# A minibinder on the alanine and valine surface of a periplasmic heavy metal sensor

The surface covered here is mostly small and greasy. Alanines and valines line the target's helices, a loop with an alanine and an isoleucine sits at one edge, and an acidic residue sits at another. The target is a periplasmic heavy metal sensor from Betaproteobacteria, and the sequence shown may be one domain of it. The binder is a 63-residue minibinder made of short helices. All structures and binding outcomes below came from computation; none was measured in a laboratory.

Target sequence: MKHSSTSCIRILALLGLASAFAADMPYAGQQTRAIKALSDQEVSDYVEGRGMGSSKAAELNHYPGPAHVLADSSRLQLTDRQKAETQSVFDAMSAVAKRSGAAIVAKEAELDALYAGGQAAPGAIKDLVTELARLQAEFRYAHLSAHLAMRTILTPEQISRYDEMRGYAAMAPSSSSSTEPAPAYQHVHH

Starting design, the first template: MLLSLLRFLKNPNATPLIALAILQQAEDNKGPEAKELRKQLKKFFEERKDDELARRIYKKYFQ

The predicted pose of the binder on its target:
Amino acid sequence: MKHSSTSCIRILALLGLASAFAADMPYAGQQTRAIKALSDQEVSDYVEGRGMGSSKAAELNHYPGPAHVLADSSRLQLTDRQKAETQSVFDAMSAVAKRSGAAIVAKEAELDALYAGGQAAPGAIKDLVTELARLQAEFRYAHLSAHLAMRTILTPEQISRYDEMRGYAAMAPSSSSSTEPAPAYQHVHH
Amino acid sequence: MLLSLLRFLKNPNATPLIALAILQQAEDNKGPEAKELRKQLKKFFEERKDDELARRIYKKYFQ
């Protein structure tokens, strides 16, 4: 995905430079998309079953996600059994998320083509968006339920360590937390 | 589903990744509409031999 950092820079520059008089054009450029409602990145994320922020309610409330837990299994000191169980949770989540994600993309393509072909009608639109809502619920639940399952696999200390590694540990608003080098900041150089 | 998706596949901006997502919806359906959709998807990928993703999808699903 990095996908032409140049393209992202161009989009940001247009928004930044043009904003003096053109802040009202939030969709400019998107009219050339294959599915106008989805960026290329969103299509890729859906097809690959990536969470896209759909699990924030779990992730930010001390329910770690299986993907990040697997990526950090060594630093989290997962046992072999915990690794296997986490892999199983991830695989089950990924299978459902990839299926529902691909279905979402196809249904968004249907919706786009319906309007583009001049065939949009109230009943057809309602049916399509109702099915999209069902698919979105399935996609989101696949991720949220995987985070729920992770809570049963990890110990409270592992969950706390996860939150620290991800930057979710609460910081007191006292002025000192950012000025004192933490022991981990010494890098241990390993 | 079918007429809209068939029209979508004629969209010049349609990409192999979107076509793959559509193909995956048709794989488990044996009806005549899904059969026609798979036929048009096969043609879609055959016409894009210069695209590596399209070649991989064609090989996986149609060979």
């Amino acid at each position: 995905m990095k996908h032409s950092s140049t393209s992202c820079i161009r989009i940001l520059a247009l928004l930044g430079l043009a904003s003096a008089f053109a802040a009202d054009m939030p969709y400019a450029g998107q009219q050339t998309r294959a599915i106008k409602a989805l960026s290329d990145q969103e299509v890729s994320d859906y097809v690959e079953g990536r969470g896209m922020g759909s699990s924030k309610a779990a992730e930010l409330n001390h329910y770690p996600g299986p993907a990040h837990v697997l990526a950090d299994s060594s630093r989290l000191q997962l046992t072999d059994r915990q690794k296997a169980e986490t892999q199983s949770v991830f695989d089950a989540m990924s299978a459902v998320a990839k299926r529902s994600g691909a279905a979402i993309v196809a249904k968004e393509a249907e919706l786009d083509a319906l309007y583009a072909g001049g065939q949009a009608a109230p009943g057809a639109i309602k049916d399509l968006v109702t099915e999209l809502a069902r698919l979105q619920a399935e996609f989101r639940y696949a991720h949220l339920s995987a985070h729920l399952a992770m809570r049963t696999i990890l110990t409270p200390e592992q969950i706390s360590r996860y939150d620290e590694m991800r930057g979710y540990a609460a910081m007191a608003p006292s002025s000192s937390s950012s000025t004192e080098p933490a022991p981990a900041y010494q890098h241990v150089h390993h | 589903m079918l007429l809209s998706l068939l029209r979508f596949l004629k969209n010049p901006n349609a990409t192999p990744l979107i076509a793959l997502a559509i193909l995956q919806q048709a794989e488990d359906n044996k009806g005549p509409e899904a059969k026609e959709l798979r036929k048009q998807l096969k043609k879609f990928f055959e016409e894009r031999k210069d695209d590596e993703l399209a070649r991989r999808i064609y090989k996986k699903y149609f060979q």

In the starting model, binder helix 1 laid F8 against the target's A34, I35, A109 and A113, while L5, S4 and M1 sat near the target's E110. In the loop after it, N13 hydrogen-bonded through its side chain to the backbone of the target's T32. Helix 2 supplied L17, I18, A21, I22 and Q25, which ran along the target's valines and alanines. Each mutant below was compared with the template, meaning the best design up to that point.

1. The first mutant carried L5T, L17F and A21V. In the template, L5 on helix 1 touched the target's A109 and E110, L17 on helix 2 sat against V43, S44 and V47, and A21 on helix 2 nestled against A102 and V105. Set against the template, the triple mutant was predicted to be far inferior in binding, so the starting design stayed the template. The model gave no reliable placement for any of the three new side chains. One possible reason is crowding, since F17 and V21 are both bulkier than what they replaced, but the three mutations can't be separated.

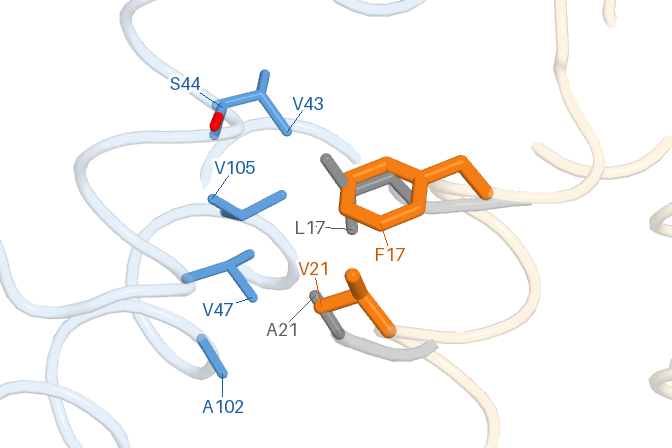
L17F and A21V in close-up, with the old side chains in gray, the new ones in orange and the target's V43, S44, V47, A102 and V105 in blue. Here and below, any dashes link polar atoms that lie close in one sampled model; the description keeps to bonds found in a majority of the models.

2. The next mutant combined F8M, L17F and A21I. F8 was the aromatic residue lying over the target's A34, I35, A109 and A113; L17 and A21 had the valine and alanine contacts just described. This mutant looked like a much worse binder than the template in the predictions, and the template did not change. Again the new residues could not be placed with any certainty. Added bulk at positions 17 and 21 may be to blame, though the loss of the aromatic ring at F8 could have contributed too.

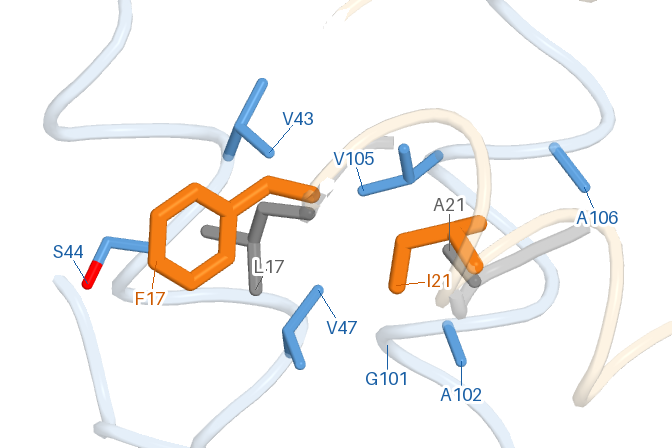
L17F and A21I, laid onto the template's pose, near the target's V43, S44, V47, G101, A102, V105 and A106.

3. Here the mutations were L5K, N13D and Q25I. L5 touched A109 and E110, N13 held the backbone of T32 and leaned on A34, and Q25 on helix 2 rested on the target's A103 and A106. In comparison to the template, this mutant showed a large predicted loss of affinity, and the starting design was kept. No trustworthy pose emerged for the new side chains. The contacts don't show which of the three mutations did the damage.

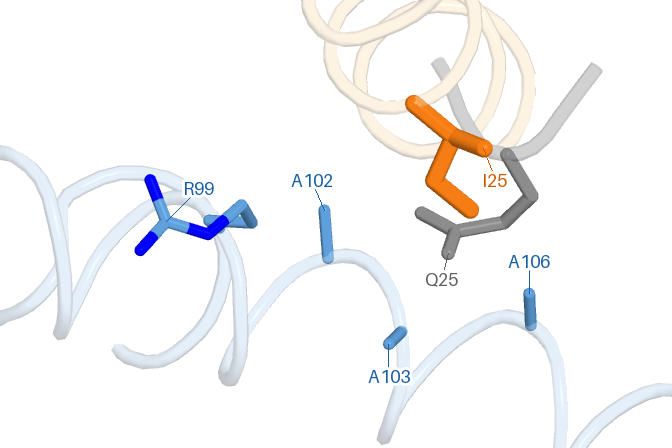
Q25I beside the target's R99, A102, A103 and A106.

4. Two neighbors on helix 2 changed together: L17M and I18E. L17 sat on V43, S44 and V47, and I18 on I35, V43 and V105. The resulting binder was predicted to be tighter than the template, and it became the new template. M17 still covered V43 and V47, and E18 still lay along I35 and V43, despite placing a negative charge close to the target's D40. Elsewhere, the binder's N11 now touched A34 and Q24 touched A102, while F8 let go of A113 and N13 of A34. These modest shifts don't clearly explain the gain, and the two mutations can't be credited separately.

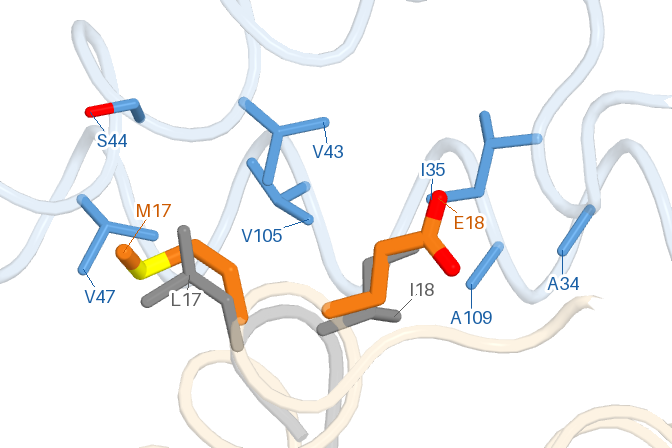
L17M and I18E with the target's A34, I35, V43, S44, V47, V105 and A109.

5. This mutant carried F8Q, M17P and Q40A. F8 covered A34, I35 and A109, M17 covered V43 and V47, and Q40, on helix 3, had no steady contact with the target. The predicted effect on binding was strongly detrimental, and the template stayed in place. None of the changed residues had a dependable position. Proline tends to break helices, and position 17 lies within one, so M17P is a plausible culprit; F8Q also swapped a greasy ring for a polar chain.

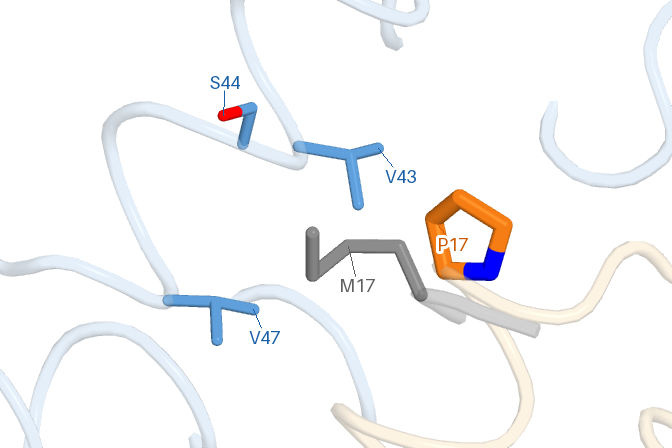
M17P, laid onto the template's pose, with the target's V43, S44 and V47.

6. N13S, A21I and I22T came next. N13 hydrogen-bonded to the backbone of T32, A21 fitted against A102 and V105, and I22 on helix 2 pressed on A106. Set against the template, the mutant was predicted to bind far less well, and it was not carried forward. The model was unsure where all three new side chains belonged. Isoleucine may be too large for the spot A21 occupied, but the other two mutations remain possible causes.

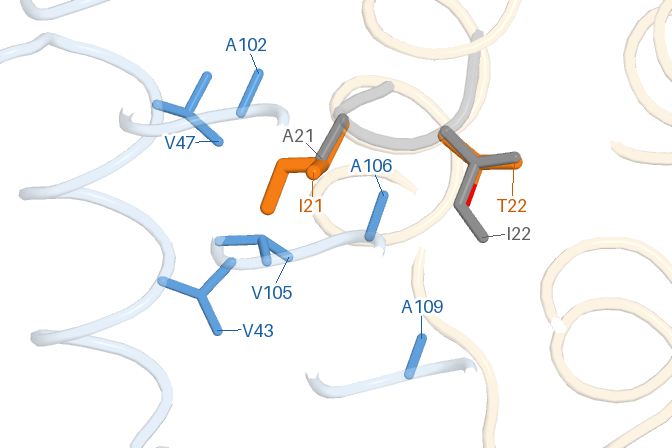
A21I and I22T, laid onto the template's pose, with the target's V43, V47, A102, V105, A106 and A109.

7. Three positive charges were introduced at once: S4R, N13R and M17K. S4 only grazed E110, A113 and L114, N13 held the T32 backbone, and M17 lay on V43 and V47. By prediction, this looked like a much worse binder than the template, which remained unchanged. The new residues had no settled location. An arginine near E110 has suitable charge, so the trouble may lie more with M17K, which put a charge where the target offers valines.

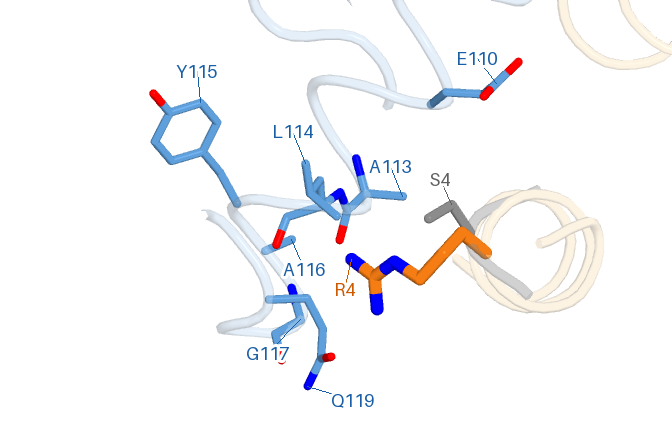
S4R, laid onto the template's pose, with the target's E110, A113, L114, Y115, A116, G117 and Q119.

8. N11P and I22M were paired in this mutant. N11, in the loop after helix 1, touched A34, and I22 pressed on A106. In comparison to the template, the mutant showed a large loss of predicted affinity, so the template was retained. Neither new side chain could be located with assurance. Proline's rigidity may have disturbed the loop, but I22M was not tested apart from it.

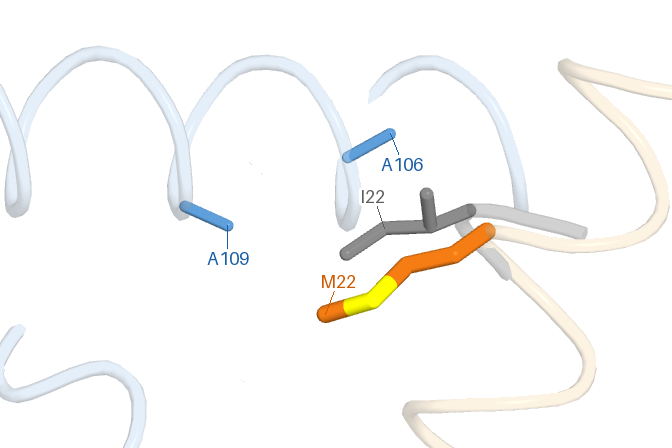
I22M with the target's A106 and A109.

9. F8W stood alone, replacing the ring over A34, I35 and A109 with a larger one. The resulting binder was predicted to be about as tight as the template, and the template was kept. W8 held the same three residues and added a side-chain hydrogen bond to the backbone of A34. The likely reading is that either aromatic ring can cover this patch, with the extra bond bringing no visible benefit.

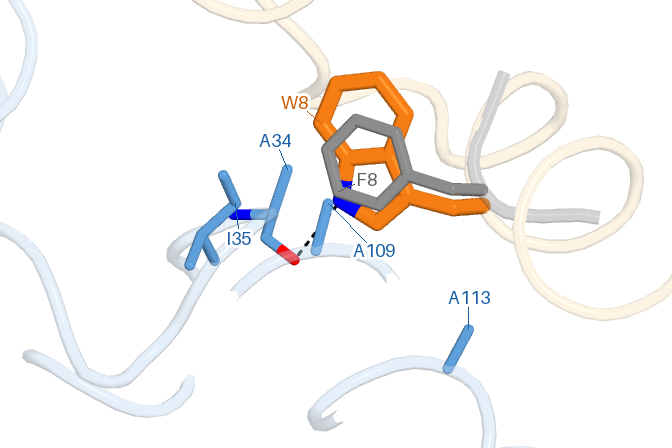
F8W with the target's A34, I35, A109 and A113.

10. S4D was also a single mutation. S4 grazed E110, A113 and L114. The predicted effect on binding was strongly detrimental, and S4 stayed. The model had no firm pose for D4. Charge offers a simple explanation: an aspartate here would probably be repelled by the target's E110.

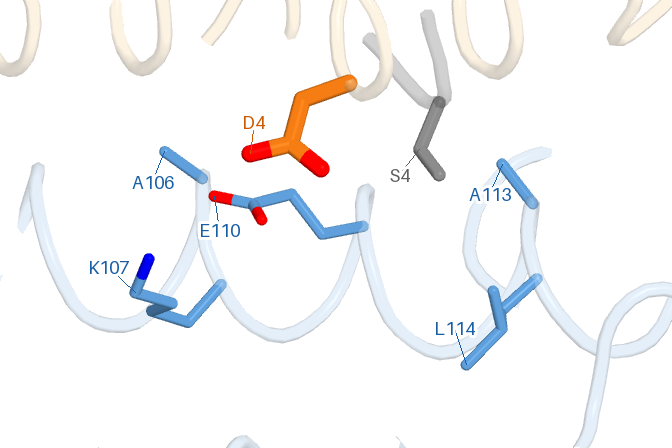
S4D, laid onto the template's pose, with the target's A106, K107, E110, A113 and L114.

11. F8Y and A21T were made together. F8 covered A34, I35 and A109, and A21 sat against A102 and V105. Set against the template, this mutant was predicted to be far inferior, and the template carried on. Both new residues lacked a reliable placement. Threonine is larger and more polar than alanine, which may suit the close contact at position 21 poorly, but the contribution of F8Y is unresolved.

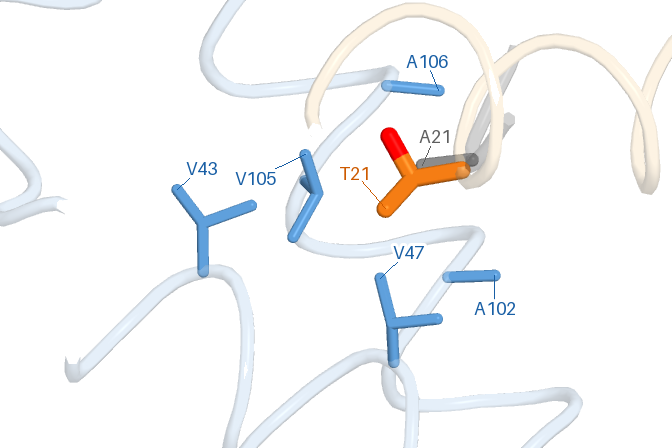
A21T, laid onto the template's pose, with the target's V43, V47, A102, V105 and A106.

12. S4A removed the serine hydroxyl that grazed E110, A113 and L114. The mutant looked like neither a better nor a worse binder than the template in the predictions, and S4 was retained. A4 rested on E110 and L114. The hydroxyl was probably contributing little.

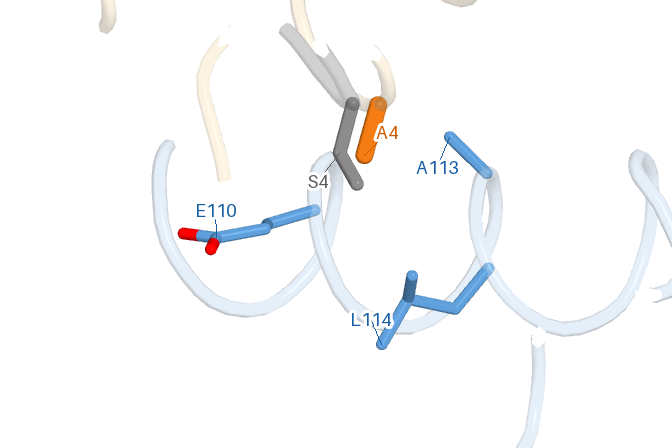
S4A with the target's E110, A113 and L114.

13. L20K and I22T were both on helix 2. L20 only brushed V47, while I22 pressed on A106. In comparison to the template, the mutant showed a predicted loss of affinity, and it was set aside. K20 still brushed V47, but T22 hardly reached A106. New contacts from M1, L5 and Q24 appeared, alongside losses at M1, Q24 and Q25. The smaller, more polar T22 gives up greasy contact, a likely reason, though L20K was not isolated.

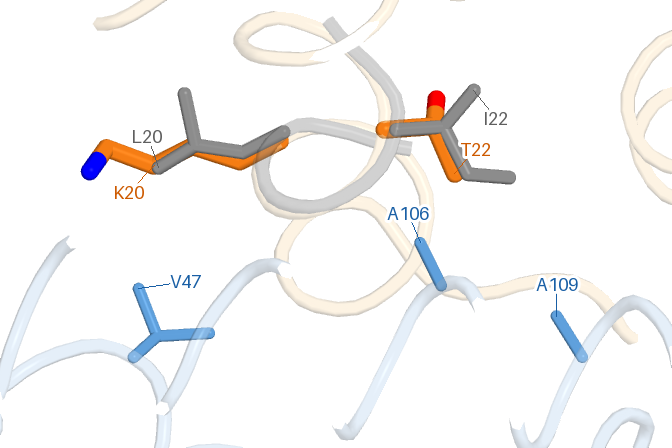
L20K and I22T with the target's V47, A106 and A109.

14. M1R changed the binder's first residue, which lay against E110. The resulting binder was predicted to be about as tight as the template, so M1 stayed. R1 merely skimmed E110, and no salt bridge formed in the model, which may be why the favorable charge brought nothing.

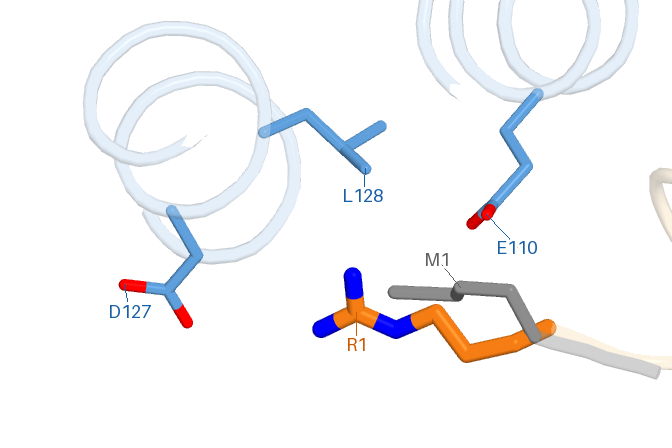
M1R with the target's E110, D127 and L128.

15. Q25Y replaced the glutamine that rested on A103 and A106. The predicted effect on binding was favorable, and this mutant became the new template. Y25 kept both alanines and added a side-chain hydrogen bond to the target's K107. The binder's D28 also came to rest on R99, while Q24 lost A102. Tyrosine likely helps by offering a broad ring to the alanines and a hydroxyl to the lysine.

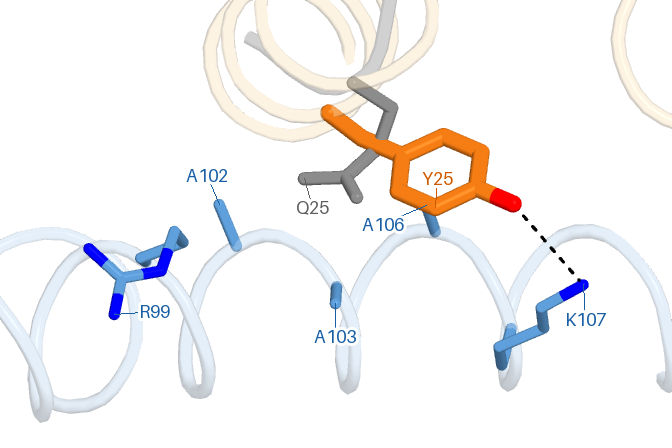
Q25Y with the target's R99, A102, A103, A106 and K107.

16. N11V, E18M and A21I were combined. N11 touched A34, E18 lay along I35 and V43, and A21 sat against A102 and V105. Set against the template, the mutant was predicted to be far inferior, and the Q25Y design remained the template. No confident arrangement was found for the new residues. Bulk at position 21 is again a reasonable suspect, but not a proven one.

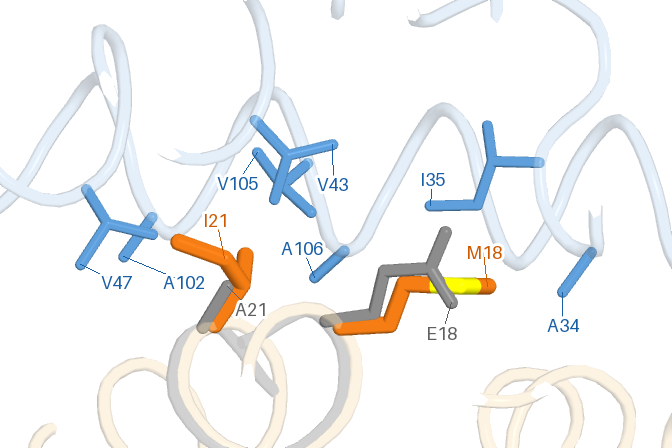
E18M and A21I, laid onto the template's pose, with the target's A34, I35, V43, V47, A102, V105 and A106.

17. This mutant carried M1S, S4Q and Q24L. M1 skimmed E110, S4 rested on E110, and Q24 brushed V47 and A102. It looked like a better binder than the template in the predictions, and it replaced it. S1 made a hydrogen bond to E110 through its own backbone. Q4 touched E110, A113 and L114, and its side chain hydrogen-bonded to the backbone of L114 and to Q119. L24 sat on A102, and D28 now formed a salt bridge with R99. Q4's longer polar side chain probably helped, but the three mutations share the credit.

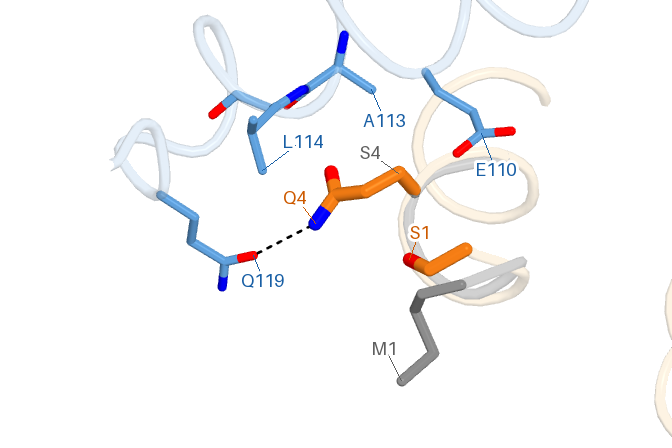
M1S and S4Q with the target's E110, A113, L114 and Q119.

That last mutant is the overall best, predicted to bind far better than the starting design. It differs from it by M1S, S4Q, L17M, I18E, Q24L and Q25Y.

Final design: SLLQLLRFLKNPNATPMEALAILLYAEDNKGPEAKELRKQLKKFFEERKDDELARRIYKKYFQ

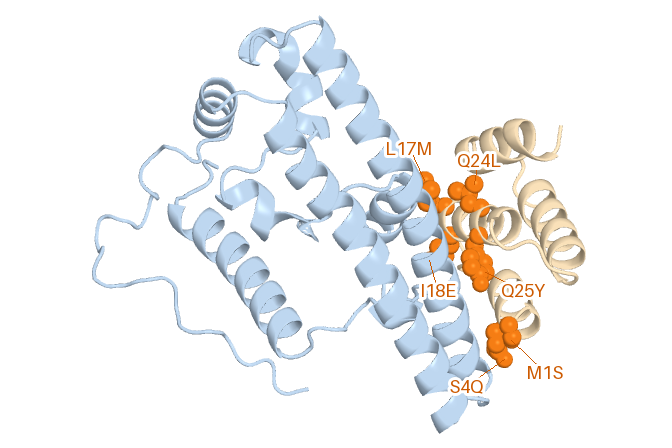
The whole final complex, with the target in pale blue, the binder in pale orange and the side chains that differ from the start as orange spheres.

What does this target want from a binder? The predictions favor a greasy helix face with polar groups at its rim. Position 8 should carry an aromatic ring: F and W scored alike, while M, Q and Y failed only in company. Position 17 suits a flexible, greasy side chain such as M over V43 and V47; F, P and K there all fell in combinations. Position 21 is best left as alanine, since V, I and T each appeared in mutants that lost badly, though never alone. I22 is worth keeping against A106, with similar doubt.

At the rim, Y25 has the clearest support, pairing alanine contact with a bond to K107. Position 4 favors a neutral side chain, with Q reaching furthest, and the clearest thing to avoid is a negative charge there, beside E110. N13, which holds the T32 backbone, is prudent to keep, because D, S and R all came in losing groups. E18 was tolerated near D40 for reasons the contacts leave open, and D28 gained its partner R99 without being changed itself.